Mutants of a minibinder against a Bacillaceae DUF1878 family protein

Target sequence: MSKLEEERLATLEYYIDLLVKQMDGTRFPWDYLIIRGKLSRRDVQSIYDTCEELSKEMEKQKAEGFVTFSPLLLQFRHALPPGLPWEETINALHSQGLYISLMDEFHKLIKKK

Starting binder sequence: SELLRIYKEITQYAKVAEKLTDEEIKELLEDFVDALGKEGFERALEKLAEDEEAIKKIRKAFEEEGDPEGFKELIKYRPTIKKLLEFYRQ

The predicted pose of the binder on its target:
């Protein structure tokens, strides 16, 4: 990658930083976390794949009569990219209507503590 | 069958616990104790970790329920279940 291409990417990142200062992070909190955490599309897809897998496992465990889902929460926390705060991520996903059933169970576990 | 479900949950906890820090394991065990009750949880761990006669009966129970794979998974993670019991007793 040339020095000119690197400078152009740095300028675009600077413009994005300026635009983020204008964002209302409360309306789209998951999109805001993606931007502030500089997550790639691959990072985001990996998070969605994890949520899908955990959602399926949760429904299987509910059908089997399991009484706790703490292992699923810990698996979720470990699957997040470094530096992405897991409690804020749960709140953000829930607020944007993503994986609501899974996030509801995680909220129950958080509230007990 | 409720007992087999409890043993399957403990096995799931052991499987996840292999990748956890000591503090995360404490969190995990506290959640399970809250759900099962302290005495019930401790007895289940003791049966799975230390009671060879219980293991023989549990194997037969899994076979009678048509779930021999559940027993295989339990045995696979039995070393970790023993570590969880030791951790719990501290």
């Amino acid at each position: 990658m040339s020095k000119l291409e690197e400078e152009r990417l740095a300028t675009l990142e600077y413009y994005i930083d300026l635009l983020v200062k204008q964002m209302d992070g409360t309306r789209f909190p998951w999109d805001y976390l993606i931007i502030r955490g500089k997550l790639s599309r691959r990072d985001v897809q990996s998070i969605y794949d994890t949520c899908e897998e955990l959602s399926k496992e949760m429904e299987k465990q509910k059908a089997e009569g399991f009484v706790t889902f703490s292992p699923l929460l810990l698996q979720f926390r470990h699957a997040l990219p470094p530096g992405l705060p897991w409690e804020e991520t749960i709140n953000a996903l829930h607020s944007q209507g993503l994986y609501i059933s899974l996030m509801d169970e995680f909220h129950k576990l958080i509230k007990k503590k | 069958s409720e007992l087999l479900r409890i043993y399957k949950e403990i096995t799931q906890y052991a499987k996840v616990a292999e990748k956890l820090t000591d503090e995360e394991i404490k969190e995990l065990l506290e959640d399970f104790v809250d759900a099962l009750g302290k005495e019930g949880f401790e007895r289940a761990l003791e049966k799975l970790a230390e009671d060879e006669e219980a293991i023989k009966k549990i194997r037969k129970a899994f076979e009678e329920e048509g779930d021999p794979e559940g027993f295989k998974e339990l045995i696979k993670y039995r070393p970790t279940i023993k570590k969880l019991l030791e951790f719990y007793r501290q």

The site on this DUF1878 family protein comprises a loop, Gly65 to Thr68, the helices flanking it, and the end of the chain. The 90-residue binder meets it mainly with its first two helices. All structures and outcomes here come from computation, not measurement. Each mutant is compared with the reference, the best design so far, which is initially the starting binder.

Binder Gln12, in helix 1, rests on target Pro71. Does Q12E make a better or a worse binder?

Prediction: Neither; it stays comparable, and the reference stands. Glu12 touches target Phe66 but lies near target Glu57, whose like charge may offset any benefit.

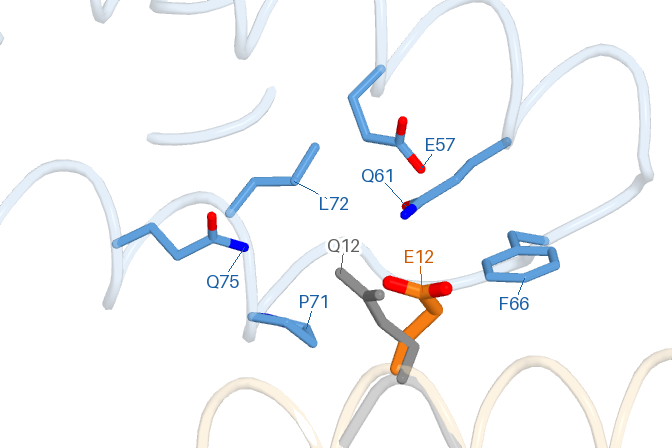
Q12E near target Glu57, Phe66 and Pro71, with the old side chain gray, the new one orange and target residues blue. The close-ups each come from a single predicted structure, whose polar contacts are dashed; a bond that most other predictions lack is treated as absent in the text.

Binder Glu9, in helix 1, touches target Phe66 and hydrogen-bonds to the backbone of target Val67 and Thr68. Is complex formation favoured or disfavoured by E9L?

Prediction: Strongly disfavoured. No reliable bound arrangement emerges. Leucine's side chain cannot form hydrogen bonds, which plausibly costs the binder its hold on the loop.

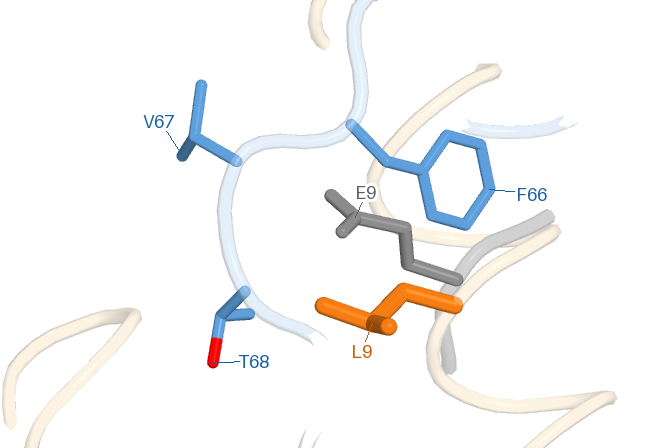
E9L beside target Phe66, Val67 and Thr68.

Would E9Q, which gives that same loop-binding glutamate a neutral amide, be a gain or a loss for binding?

Prediction: A loss. The binder's placement is too uncertain to read contacts from. In this background, a carboxylate may accept the backbone's hydrogen bonds better than an amide.

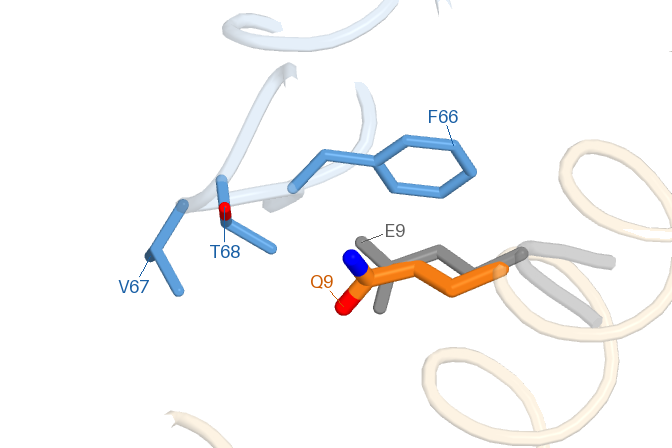
E9Q beside target Phe66, Val67 and Thr68.

Binder Lys19, at the end of helix 1, only grazes target His78. Does K19I make the association less stable?

Prediction: No, the modelled association becomes more stable, and this mutant becomes the reference. Ile19 lies against target His78 and hydrogen-bonds to it through its own backbone, while binder Leu20 loses its packing there and Glu24 its hydrogen bond. A compact hydrophobic side chain may suit the ring better than flexible lysine.

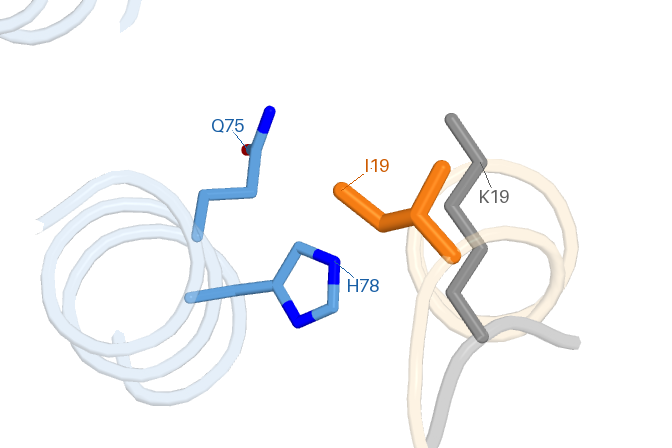
K19I beside target Gln75 and His78.

In helix 1, binder Arg5 touches target Gly65 and Phe66, while binder Gln12 hydrogen-bonds to target Gln61 and touches Pro71. Is the binder improved by R5Q/Q12L?

Prediction: It appears not; predicted binding worsens. Gln5 keeps both contacts and bonds to the target's Gly65 backbone. Leu12 touches target Gln61, Phe66 and Pro71 without the hydrogen bond. Losing that bond or arginine's charge could be responsible, but the pair does not separate them.

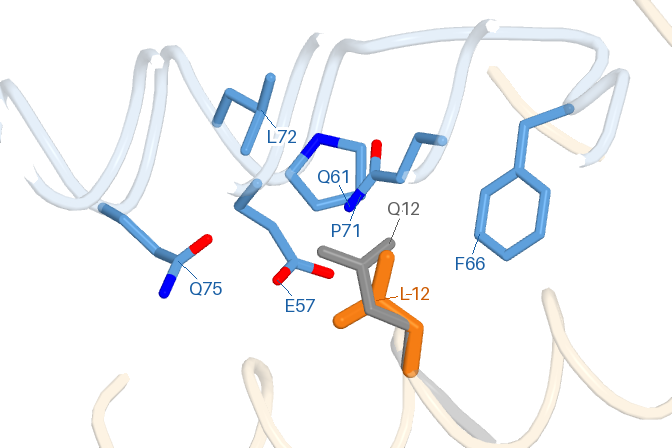
Q12L among target Gln61, Phe66 and Pro71.

Binder Leu28, in helix 2, sits against target Ser70, Pro71 and Leu74. Does L28I improve recognition of the target?

Prediction: No; recognition is about the same, and leucine stays. Ile28 loses target Pro71, and binder Glu27 loses its salt bridge to target Arg77. Binder Glu24 regains its bond to target His78, perhaps compensating.

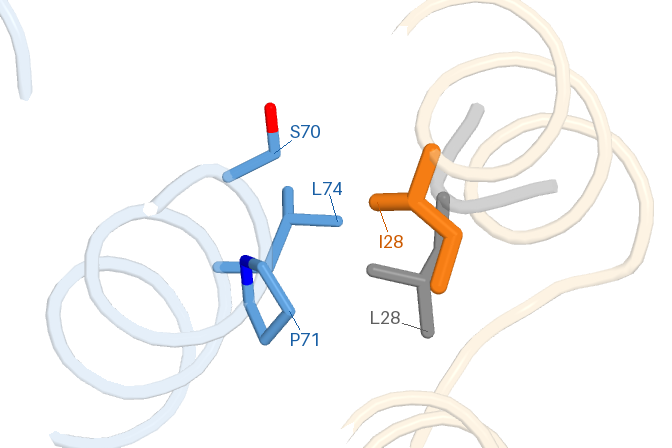
L28I beside target Ser70, Pro71 and Leu74.

In the reference, binder Glu9 touches target Phe66 and bonds to the Val67 backbone. Does E9H give a better or a worse binder?

Prediction: A worse binder. His9 keeps the Phe66 contact but lacks the backbone bond, a likely cause of the decline even though binder Glu24 gains a bond to target His78.

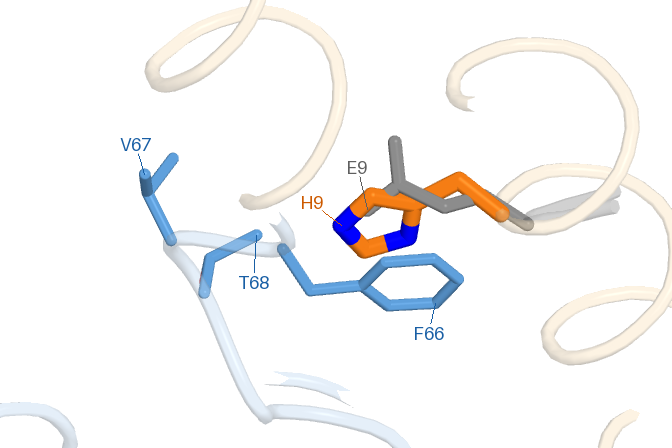
E9H beside target Phe66, Val67 and Thr68.

Binder Lys8, in helix 1, forms a salt bridge with target Glu64 and touches Phe66. Binder Leu20, in the following loop, touches target Leu74. Is complex formation favoured or disfavoured by K8E/L20Y?

Prediction: Strongly disfavoured, with no dependable model of the complex. Glu8 may repel target Glu64, and the bulky tyrosine may crowd the interface; either could contribute.

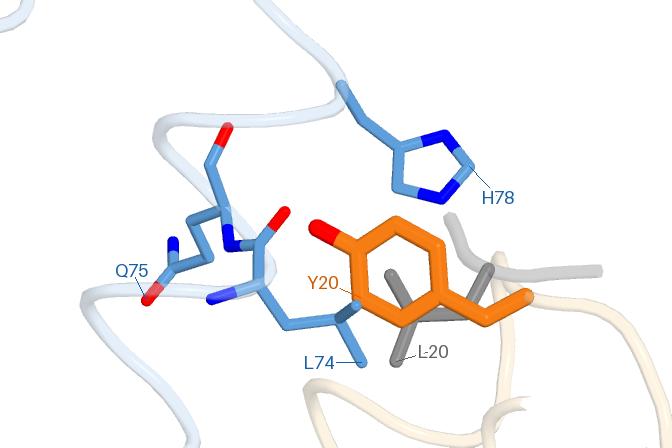
L20Y near target Leu74, Gln75 and His78.

Would E9W be a gain or a loss, placing a large ring where binder Glu9 meets target Phe66 and the Val67 backbone?

Prediction: A loss. Trp9 touches both residues but makes no backbone bond. At target Ser70, binder Tyr13 gains a hydrogen bond, while binder Asp31 loses one and Leu28 loses contact. Extra nonpolar surface seems a poor substitute for bonding to the loop.

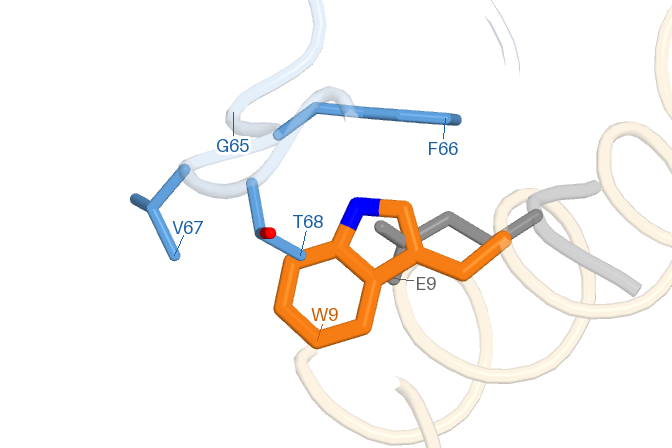
E9W along target Gly65, Phe66, Val67 and Thr68.

Binder Tyr13, in helix 1, rests on target Pro71, and binder Glu27, in helix 2, forms salt bridges with target Arg77 and Lys113. Does Y13M/E27D make the association less stable?

Prediction: No, the modelled association becomes far more stable, and both mutations enter the reference. Met13 and Asp27 only brush target Pro71 and Lys113, respectively. However, binder Glu24 now pairs with target Arg77 and bonds to His78, which binder Leu20 also touches. The smaller side chains may let their neighbours settle closer, though neither mutation is tested alone.

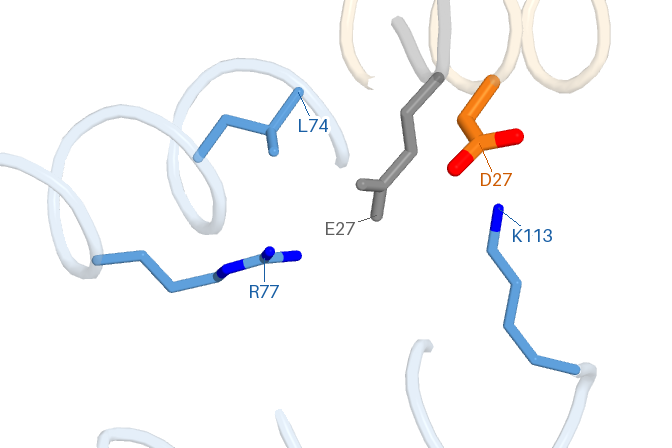
E27D near target Leu74, Arg77 and Lys113.

Binder Glu9 now touches target Phe66 and bonds to the Val67 and Thr68 backbone, while binder Leu20 touches target Leu74 and His78. Is the binder improved by E9Q/L20A?

Prediction: It appears so, and this mutant becomes the reference. Gln9 keeps the Phe66 contact and Val67 bond, while Ala20 scarcely reaches the target. Binder Val16 gains contact with target Leu74, binder Glu24 packs against target Arg77, and binder Asp27 pairs with target Lys113, although binder Ile19 loses its backbone bond. E9Q alone fares worse in the starting binder, so the gain may reflect room freed by alanine or the changed background.

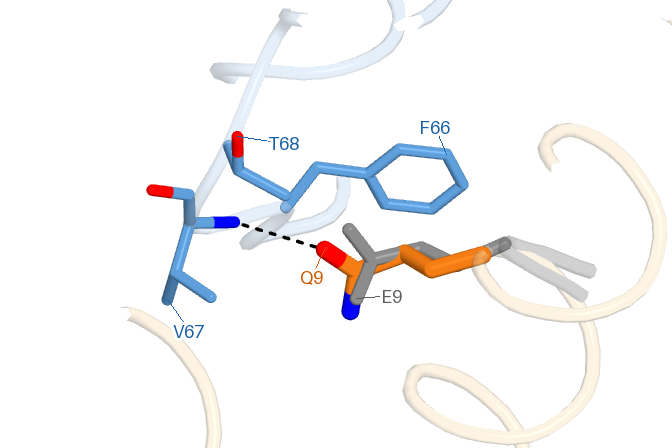
E9Q beside target Phe66, Val67 and Thr68.

Binder Glu2, in helix 1, has no lasting target contact, whereas binder Phe32, in helix 2, lies against target Thr68 and Pro71. Does E2A/F32N improve recognition?

Prediction: No, recognition worsens. Neither new residue engages the target steadily. Binder Asp31 gains contact with target Thr68, and binder Glu24 loses its packing against target Arg77. The missing aromatic ring is the likelier cause, though this pair cannot establish that.

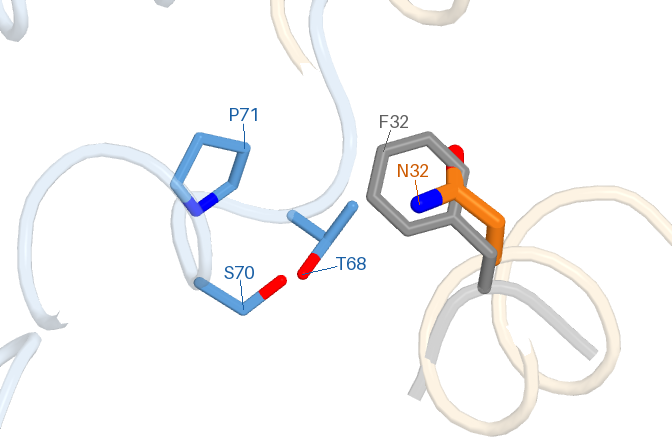
F32N near target Thr68, Ser70 and Pro71.

Binder Glu2 stays clear of the target, and binder Met13 only grazes target Pro71. Does E2S/M13E make a better or a worse binder?

Prediction: A worse binder. Ser2 makes no steady contact. Glu13 lies against target Pro71, which binder Phe32 no longer touches. A charge beside this nonpolar ring may be costly, though the two mutations are not separated.

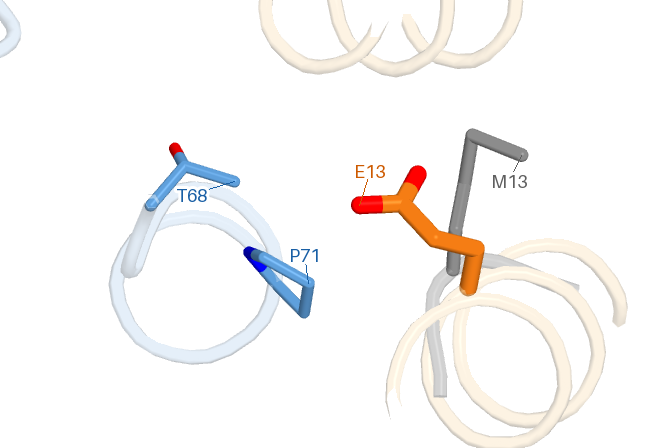
M13E beside target Thr68 and Pro71.

Binder Asp27 forms a salt bridge with target Lys113. Is complex formation favoured or disfavoured by D27E?

Prediction: Neither; formation is essentially unaffected, and aspartate stays. Glu27 pairs with target Arg77 instead, so either acid seems to serve. This hints that Y13M matters more in the earlier Y13M/E27D pair, although the background differs.

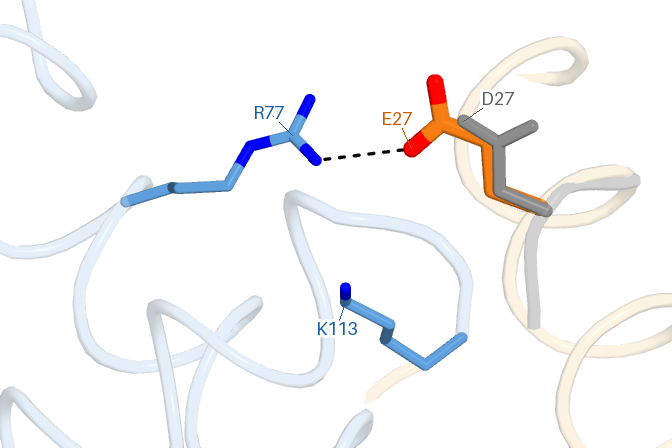
D27E near target Arg77 and Lys113.

Would F32N alone, replacing the binder ring that covers target Thr68 and Pro71, be a gain or a loss?

Prediction: A loss. Asn32 only skims target Thr68 and Ser70, although binder Ala35 gains contact with target Val67. With the mutation isolated, a need for hydrophobic bulk here becomes a firmer inference.

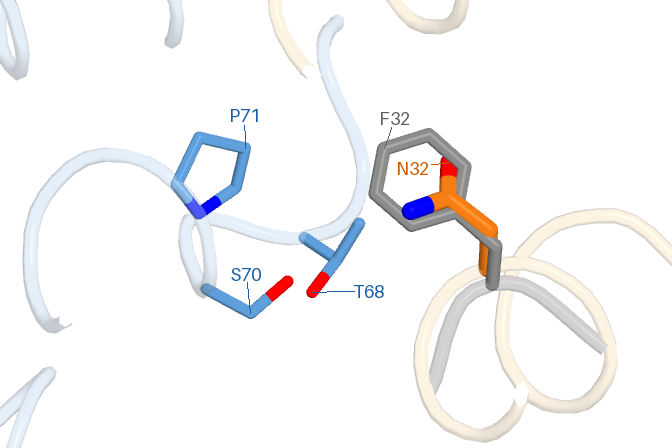
F32N beside target Thr68, Ser70 and Pro71.

Binder Ala54 and Ile58, in helix 4, make no persistent target contact. Does A54E/I58M make the association less stable?

Prediction: No, computed stability is about the same, and the reference stands. The new residues also stay off the target, which probably explains the indifference.

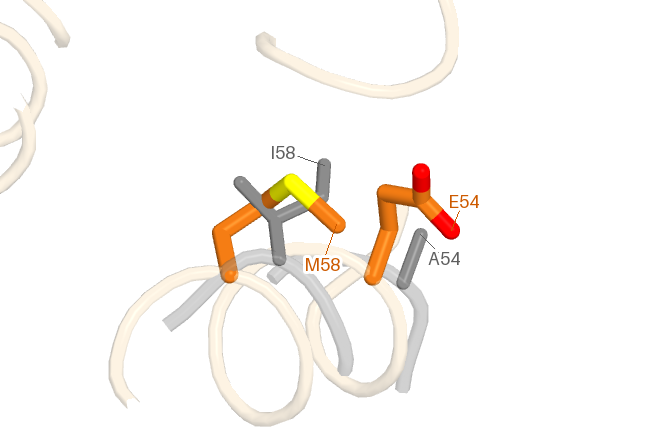
A54E/I58M, with no target residue near enough to draw.

Binder Gln9 touches target Phe66 and bonds to the Val67 backbone, while binder Phe32 covers target Thr68 and Pro71. Is the binder improved by Q9V/F32L?

Prediction: It appears not; predicted binding worsens greatly. Val9 keeps only the Phe66 contact, and Leu32 hardly reaches Pro71. Binder Glu24 and Leu28 also lose packing against target Arg77 and Leu74, respectively. Weakening two anchors at once may explain the size of the drop, but their shares are unknown.

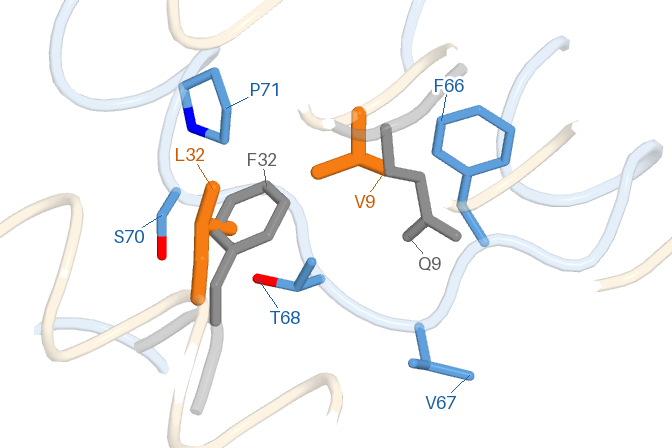
Q9V/F32L near target Phe66, Val67, Thr68 and Pro71.

The best design carries E9Q/Y13M/K19I/L20A/E27D. It is predicted to bind far better than the starting binder, and its interface is modelled with confidence.

Final sequence: SELLRIYKQITQMAKVAEIATDEEIKDLLEDFVDALGKEGFERALEKLAEDEEAIKKIRKAFEEEGDPEGFKELIKYRPTIKKLLEFYRQ

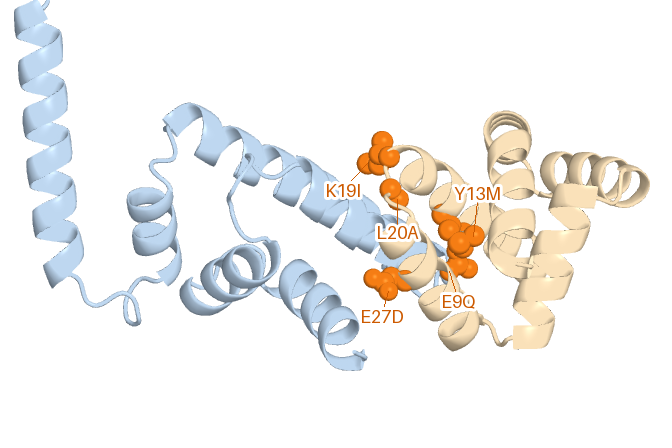
The final complex, with the target pale blue, the binder pale orange and side chains that differ from the start as orange spheres.

At the target's loop, the predictions favour a hydrogen-bonding side chain at binder position 9 that reaches the backbone of target Val67: glutamate or, depending on the background, glutamine. Nearby, the best design keeps binder Lys8 opposite target Glu64, binder Arg5 against target Gly65, and binder Gln12 bonded to target Gln61.

From target Thr68 to His78, the predictions favour hydrophobic cover: binder Phe32 over target Thr68 and Pro71, Val16 and either leucine or isoleucine at binder position 28 against target Leu74, and binder Ile19 on target His78. Acids at binder positions 24, 27 and 31 meet target Arg77, Lys113 and Lys112. Smaller uncharged residues at binder positions 13 and 20 accompany predicted gains, though only in paired mutations.

The predictions argue against aliphatic or aromatic residues at binder position 9 and against giving up the ring at 32. Less certainly, since each comes with another mutation, they also disfavour acids at 8 and 13 and tyrosine at 20.